# A minibinder against a Toprim domain-containing protein

A phenylalanine sits near the start of a helix in the target, a Toprim domain-containing protein from a Candidatus Woesearchaeota archaeon. Leucines flank it, a proline lies just before them, and acidic side chains stand nearby. A 63-residue helical minibinder covered this site and was varied by mutation. All structures and outcomes described here were computed, with the binding interface as the basis for judgment, and none was measured.

Target sequence: MHHQDYELLLSFLEKIKEEKTLIIVEGKKDKRALELRGIDINQIVLLGKPLFLVVEEIVQKIDEEHLPKRVVLLTDLDVEGRKLYSTLCQDLNTHGIQINNELRNFLSKNTKLKQIEGLTSYLSTLQH

Starting binder: METLEERKKRVAKYLRKLSRERFEEYYKEYGANRKSYRRFDDEMFELFLEIYEERIKAIEKEQ

In silico complex, binder last:
């Protein structure tokens, strides 16, 4: 990973922290890695539960805390992830909430970080 | 801290406002992923099933 790419990754994370943008991750390891980088635990939504709970949690948090109607998705987009992504996108759009793909698109350009687990491992090695 | 009853009321309110299409998509999604959704939030899934049955029966009576 080039030094410039690392700086861009950190800038994406800082933007998420500053705007209080919700971020959807698949597993507890991903959640922990983001927490260690200073993302508020209340900004992190775990995906591994029935989708109606994921969408309801997002809608409730945005409404209650007056957050931006944007969420960042970090899950993989293999065949099953494409179905999951389509369902989430459709449901969130009915509530006026858009999925922001900038970080995921950035990660897909970097083959070392193509899988979110690679990001989690990389972030957890950066102490400080 | 939100109690289980408070959470059930909040989620039930959300579920009752869903369109029929969205409710049926969620039901289908859960069935397809049931084994991967481990035993978390059983209370919320039982609530989902209760409201789903209630809404389907009401629709069938009117249709």
């Amino acid at each position: 990973m080039h030094h410039q790419d690392y700086e861009l990754l950190l800038s994406f994370l800082e933007k998420i922290k500053e705007e209080k943008t919700l971020i959807i991750v698949e597993g507890k390891k991903d959640k922990r890695a983001l927490e260690l980088r200073g993302i508020d635990i209340n900004q992190i939504v775990l995906l591994g539960k029935p989708l109606f709970l994921v969408v309801e949690e997002i809608v409730q948090k945005i409404d209650e805390e007056h957050l931006p109607k944007r969420v960042v998705l970090l899950t993989d987009l293999d065949v099953e992830g494409r179905k999951l992504y389509s369902t989430l996108c459709q449901d969130l759009n009915t509530h006026g909430i858009q999925i922001n793909n900038e970080l995921r698109n950035f990660l897909s350009k970097n083959t070392k970080l193509k899988q979110i687990e690679g990001l989690t491992s990389y972030l957890s090695t950066l102490q400080h | 801290m939100e109690t289980l009853e408070e959470r059930k009321k909040r989620v039930a309110k959300y579920l009752r406002k869903l369109s029929r299409e969205r409710f049926e998509e969620y039901y289908k999604e859960y069935g397809a992923n049931r084994k991967s959704y481990r035993r978390f939030d059983d209370e919320m899934f039982e609530l989902f099933l209760e409201i789903y049955e209630e809404r389907i029966k009401a629709i069938e009576k009117e249709q």

Every mutation was in the binder. Each mutant was built from and compared with the reference, the best design up to that point.

## Histidine in place of Tyr26

Tyr26, in the binder's second helix, lay against the target's Leu51, Phe52 and Val55 and hydrogen-bonded to Asp91. With histidine there, predicted binding was essentially unchanged, and the reference stood. His26 lost Val55 but kept the other contacts and added a hydrogen bond to the Phe52 backbone. Either polar aromatic ring could apparently both pack and bond here.

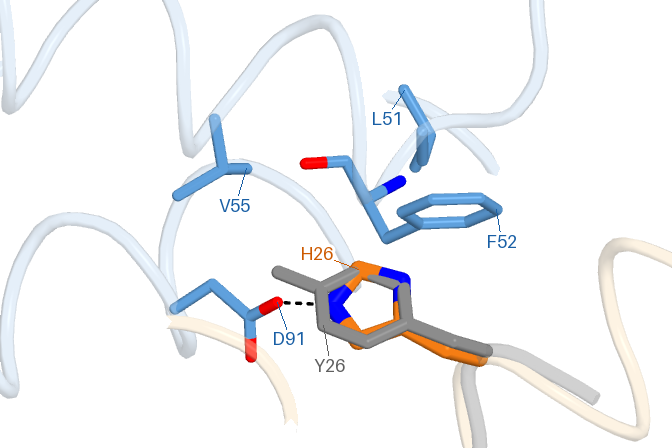
Histidine (orange) in place of Tyr26 (gray), with the target's Leu51, Phe52, Val55 and Asp91 in blue. The close-ups each come from a single predicted structure, whose polar contacts are dashed; some don't hold up in repeat predictions, and the text doesn't count them.

## Glutamine in place of Leu15

Leu15, in the first helix, rested on the target's Phe52. The glutamine mutant was a far poorer predicted binder and could not be placed reliably on the target. A polar amide probably made an unsuitable cover for the nonpolar ring.

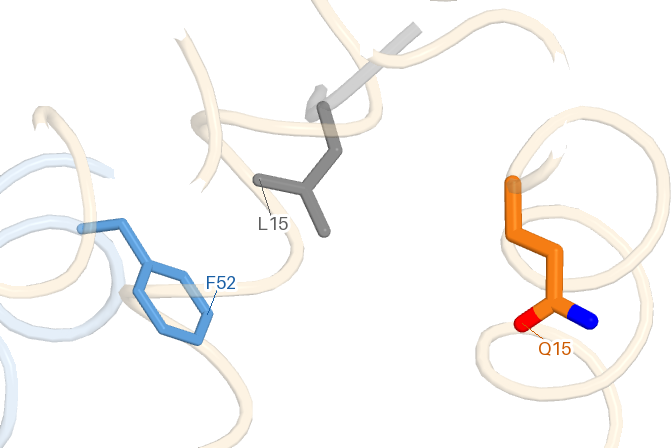
Glutamine in place of Leu15, laid onto the reference pose beside the target's Phe52.

## Aspartate in place of Glu29

Glu29, in the second helix, touched the target's Leu51 and hydrogen-bonded to its backbone. Shortening it to aspartate improved the modelled interface greatly, and this mutant became the reference. Asp29 kept the hydrogen bond and packed against the target's Leu84 instead of Leu51. Backbone NH groups at the start of a helix welcome a carboxylate, and the shorter side chain may have presented one with less strain or loss of flexibility.

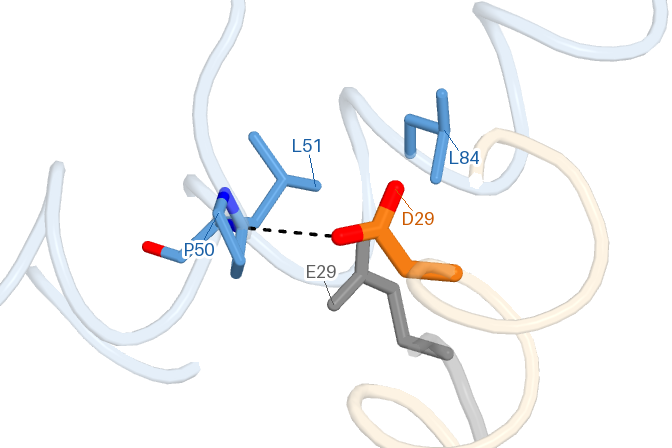
Aspartate in place of Glu29, with the target's Pro50, Leu51 and Leu84.

## Tyrosine in place of Phe48

The binder's Phe48, in the fourth helix, met the target's Phe52. With tyrosine, the design was predicted to bind more weakly and was set aside. The contact with Phe52 remained, but the added hydroxyl found no target partner and may have crowded a nonpolar space.

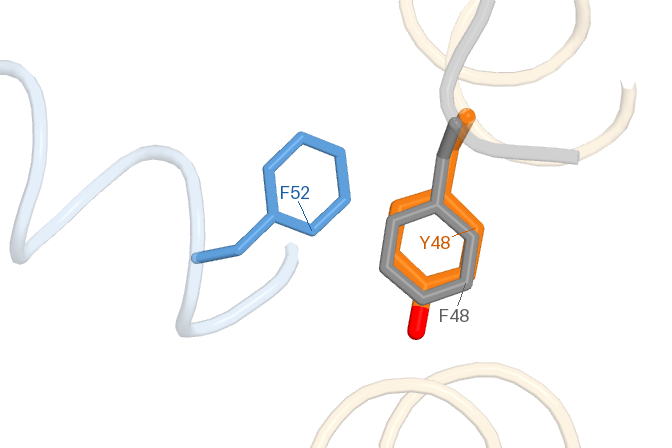
Tyrosine in place of Phe48, beside the target's Phe52.

## Arginine in place of Lys35, alanine in place of Met44

Lys35, in the third helix, had no consistent contact with the target, while Met44, in the fourth, lay on the target's Leu53. The modelled interface deteriorated sharply, and neither mutation was kept. Arg35 also stayed clear, Ala44 still touched Leu53, and the binder's Arg22 gained the target's Thr87. Lost nonpolar bulk at position 44 was a plausible cause, though it was not tested alone.

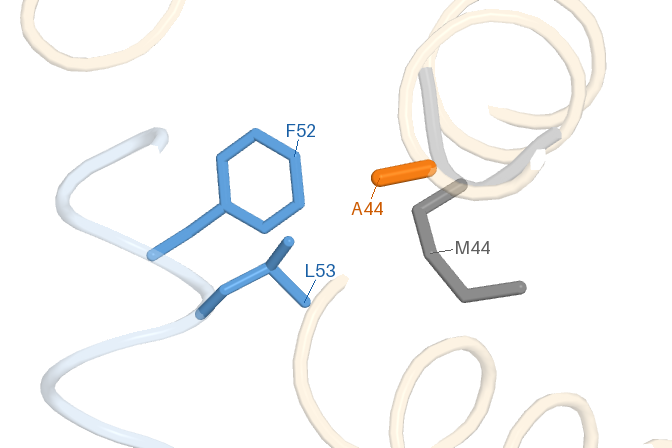
Alanine in place of Met44, with the target's Phe52 and Leu53.

## Phenylalanine in place of both Tyr14 and Leu15

In the first helix, Tyr14 touched the target's Phe52, Val55, Glu56 and His95 and hydrogen-bonded to Asp91, while Leu15 lay on Phe52. The double mutant was predicted to bind much more weakly and was dropped. No dependable pose emerged. Removal of the hydroxyl, crowding by a new ring at position 15, or both could have been responsible.

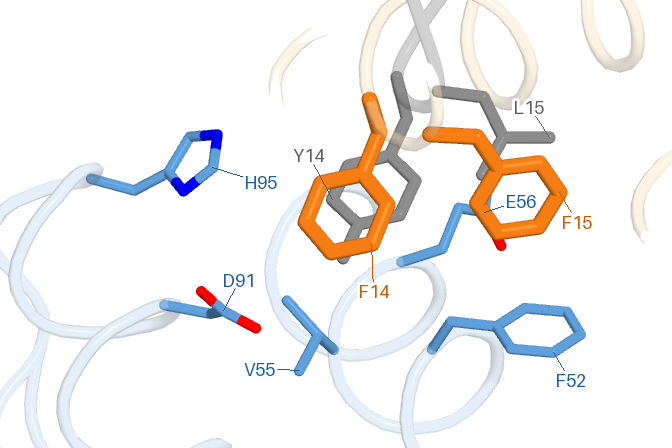
Phenylalanine in place of Tyr14 and Leu15, with the target's Phe52, Val55, Glu56, Asp91 and His95.

## Tryptophan in place of Tyr37

Tyr37, in the third helix, lay along the target's Gly48, Lys49 and Pro50 and hydrogen-bonded to the Lys49 backbone. Tryptophan gave a poorer predicted binder, so tyrosine stayed. Trp37 still touched Lys49 and Pro50 but lost Gly48 and the hydrogen bond, and the binder's Tyr14 left Phe52. The larger ring seemed to match this loop less well.

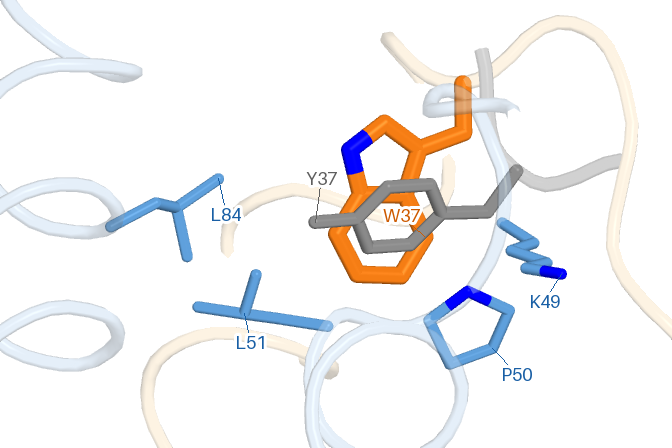
Tryptophan in place of Tyr37, with the reference laid onto the new pose near the target's Lys49, Pro50, Leu51 and Leu84.

## Phenylalanine in place of Tyr14, proline in place of Arg38

Tyr14 spanned the target's Phe52, Val55, Glu56 and His95 and bonded to Asp91; Arg38, in the third helix, had no lasting target contact. The modelled interface deteriorated, and the pair was discarded. Phe14 retained only Val55 and Glu56, Pro38 grazed the target's Gly48, and the binder's Tyr26 lost Thr87. The missing hydroxyl may have mattered, but proline could also have disturbed its helix.

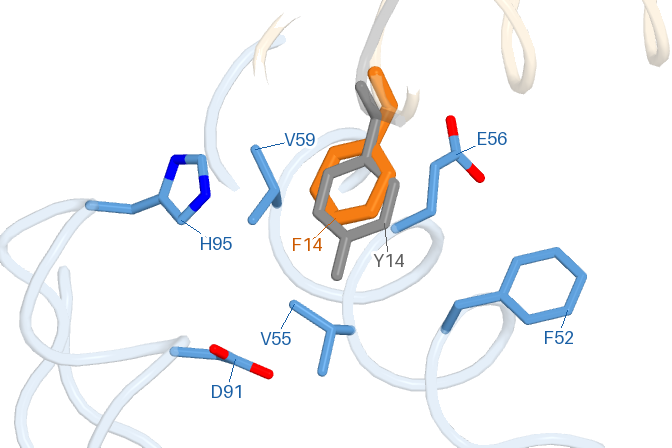
Phenylalanine in place of Tyr14, with the target's Phe52, Val55, Glu56, Val59, Asp91 and His95.

## Isoleucine in place of Met44, valine in place of Phe48

These fourth-helix residues touched adjacent target side chains, Met44 meeting Leu53 and Phe48 meeting Phe52. The mutant was predicted to bind more tightly and became the reference, carrying both mutations along with Asp29.

The binder shifted on the target. Ile44 now packed against Phe52 and Glu56, and Val48 against Phe52. The binder's Met1 reached the target's Glu64, and its Glu2 backbone bonded to Asp63, although this brought like charges together. In the first helix, Arg10 gave up packing on Glu56 and Gln60, and Val11 left Leu53. Compact, branched side chains may have let the binder settle differently around Phe52, but neither mutation could be credited alone.

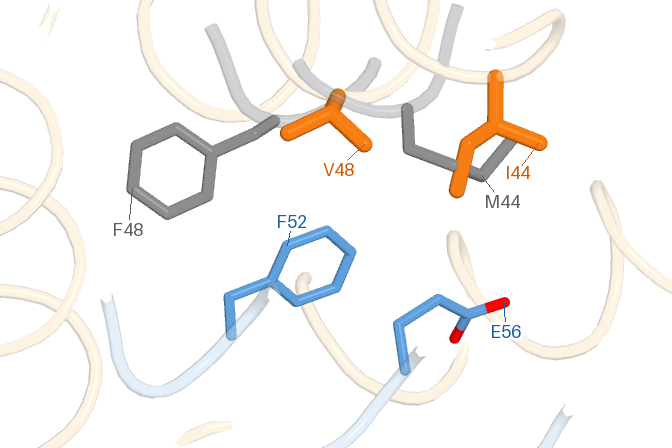
Isoleucine in place of Met44 and valine in place of Phe48, with the previous reference laid onto the new pose near the target's Phe52 and Glu56.

## Isoleucine in place of both Arg7 and Phe45

Arg7, in the first helix, lay against the target's Glu56 and Gln60, forming a salt bridge with the former and a hydrogen bond with the latter. Phe45, in the fourth, made no regular target contact. This far poorer predicted binder was not kept, and its position on the target was uncertain. Isoleucine could supply neither of arginine's polar bonds, though losing Phe45 might also have unsettled the binder's fold.

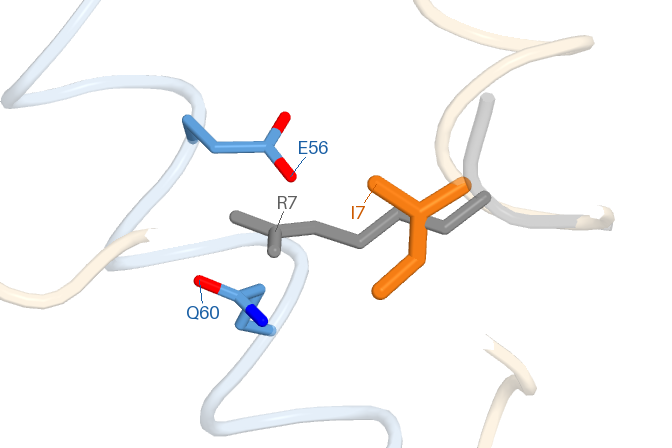
Isoleucine in place of Arg7, laid onto the reference pose beside the target's Glu56 and Gln60.

## Glutamine in place of Val11, aspartate in place of Tyr26

Val11, in the first helix, and Tyr26 both touched the target's Phe52, and Tyr26 also bonded to Asp91. The modelled interface deteriorated severely, leaving the reference unchanged. No convincing arrangement was found. Both mutations probably stripped nonpolar cover from Phe52, and Asp26 would have faced another negative charge in Asp91.

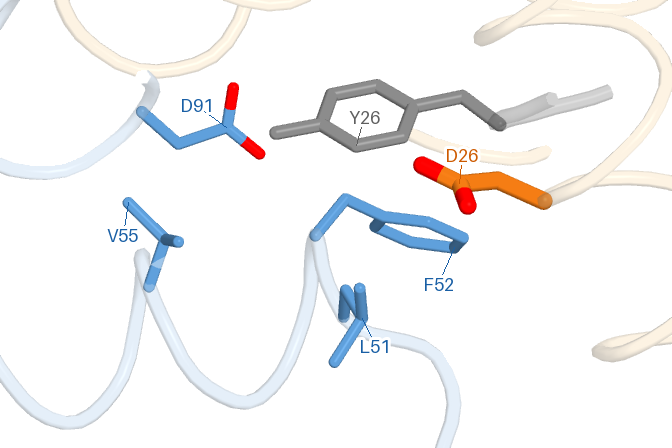
Aspartate in place of Tyr26, with the target's Leu51, Phe52, Val55 and Asp91.

## Tyrosine in place of Ile44

Ile44 sat against the target's Phe52 and Glu56. With tyrosine, the design was predicted to bind far more weakly, and isoleucine was retained. The pose moved, and Tyr44 lay on Leu53 instead. The binder's Val11 gained Leu53 and Glu56 and its Tyr14 regained Phe52, but Met1 and Glu2 lost their contacts. The ring was probably too bulky for the space isoleucine had filled.

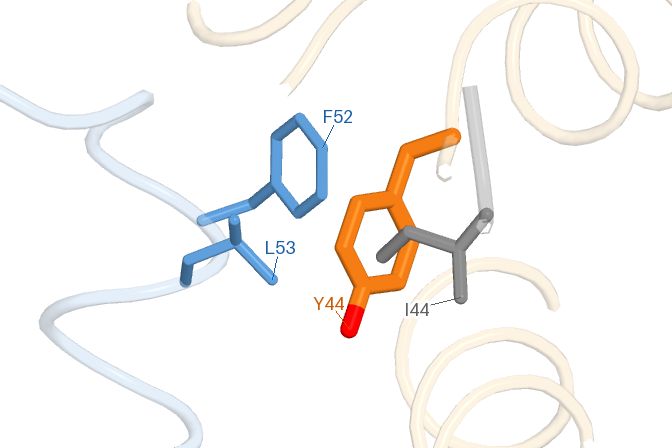
Tyrosine in place of Ile44, with the reference laid onto the new pose near the target's Phe52 and Leu53.

## Glutamate in place of both Asp29 and Lys35

Asp29 touched the target's Pro50 and bonded to the Leu51 backbone, whereas Lys35 had no stable contact. The result was a much poorer predicted binder with no trustworthy pose, and it was abandoned. This agreed with the earlier preference for aspartate at position 29, although the charge reversal at position 35 may have contributed.

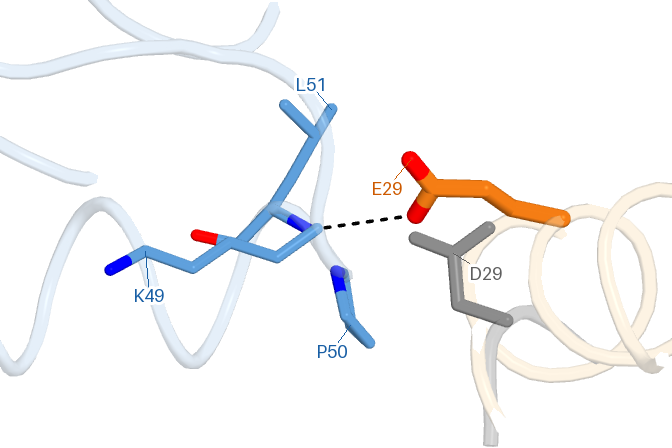
Glutamate in place of Asp29, with the target's Lys49, Pro50 and Leu51.

## Asparagine in place of Asp29, tyrosine in place of Phe45

Asp29 engaged the target's Pro50 and Leu51 backbone, while Phe45 had no steady part in the interface. The modelled interface deteriorated greatly, and neither mutation was carried forward. The binder could not be positioned with confidence. Asparagine matches aspartate in size, so charge may have mattered at the helix start, but an effect of Tyr45 could not be excluded.

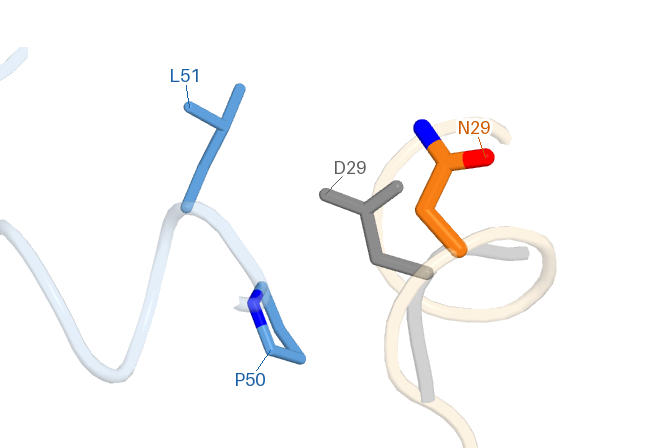
Asparagine in place of Asp29, laid onto the reference pose beside the target's Pro50 and Leu51.

## Leucine in place of Tyr37

In this reference, Tyr37 lay across the target's Pro50, Phe52 and Leu53. The leucine mutant was predicted to bind much more weakly and was passed over. Its placement was unreliable. Since tryptophan had also fallen short, this position seemed to need tyrosine's particular shape and reach as well as nonpolar surface.

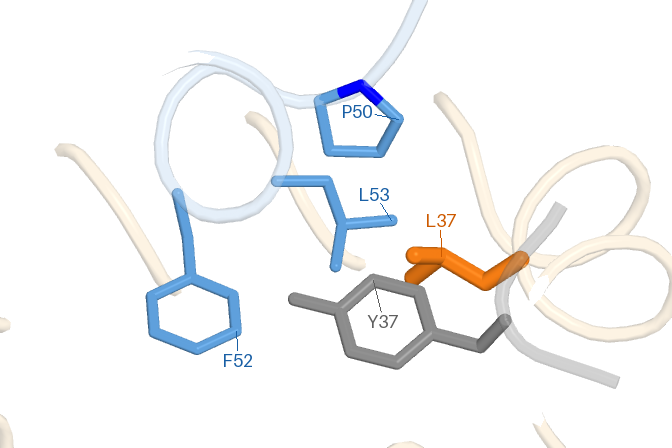
Leucine in place of Tyr37, with the target's Pro50, Phe52 and Leu53.

## Isoleucine in place of Tyr26

Tyr26 linked the target's Phe52, through packing, with Asp91, through a hydrogen bond. Isoleucine made a far poorer predicted binder, and tyrosine remained. No well-defined pose resulted. Unlike the histidine tolerated earlier, isoleucine had neither a flat ring nor a side-chain donor for Asp91, which probably explained the difference.

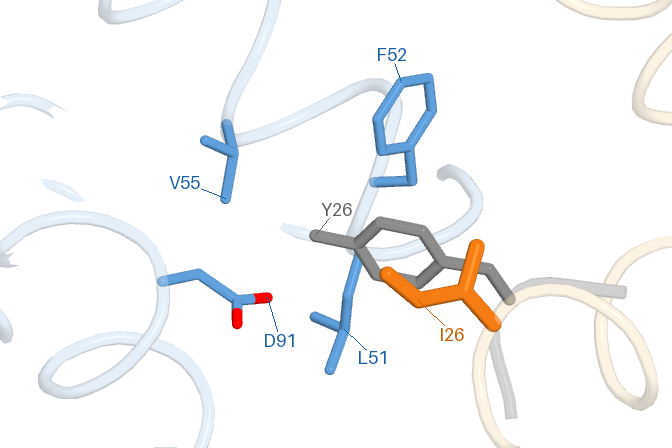
Isoleucine in place of Tyr26, with the target's Leu51, Phe52, Val55 and Asp91.

## Leucine in place of Glu2

Glu2, in the binder's N-terminal loop, bonded through its backbone to the target's Asp63, with their negative charges close together. With leucine, the modelled interface deteriorated sharply, and the reference was retained. The binder shifted, leaving Leu2 just brushing the target's Gln60 and Glu64. Tyr14 gained Phe52 and Asp91, and the binder's Glu21 formed a salt bridge with the target's Lys83, but Asp29, Asn33 and Ser36 all left Pro50. The contacts did not explain why removing an apparent repulsion caused this shift.

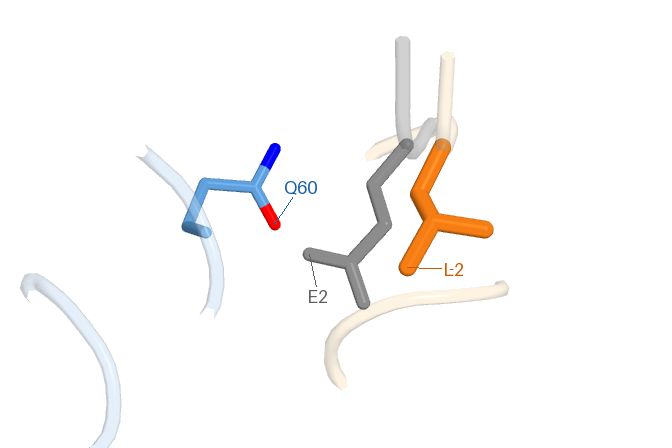
Leucine in place of Glu2, with the reference laid onto the new pose near the target's Gln60.

## The resulting design

The best design carried aspartate in place of Glu29, isoleucine in place of Met44 and valine in place of Phe48. It was a far better predicted binder than the starting design, and its interface was modelled with confidence.

Final binder: METLEERKKRVAKYLRKLSRERFEEYYKDYGANRKSYRRFDDEIFELVLEIYEERIKAIEKEQ

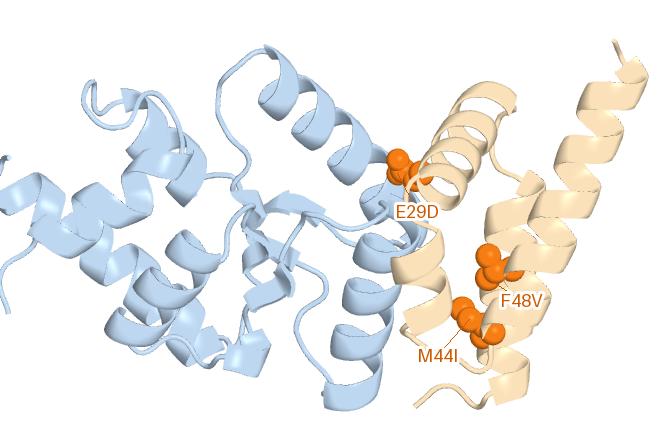
The final complex, with the target in pale blue, the binder in pale orange and the side chains that differ from the start as orange spheres.

## What the target asks of a binder

The predictions favored nonpolar cover for the target's Phe52, supplied by the binder's Val11, Leu15, Tyr26, Tyr37, Ile44 and Val48. Compact, branched residues at positions 44 and 48 did well as a pair, and tyrosine suited position 37, where it also covered Pro50 and Leu53.

Around this center, they favored a short carboxylate at position 29 for the target's Leu51 backbone and an aromatic hydrogen-bond donor at position 26 for Asp91. Salt bridges ran from the binder's Arg7 and Arg10 to Glu56 and from Arg22 to Asp91, though none was tested in isolation. Tyr14, which finally lay on the target's Thr94 and His95, was changed only in double mutants, both poorer predicted binders.

The predictions argued against a polar amide at position 15, tyrosine at 44 or 48, aliphatic replacements for the rings at 26 and 37, tryptophan at 37, and leucine in place of Glu2.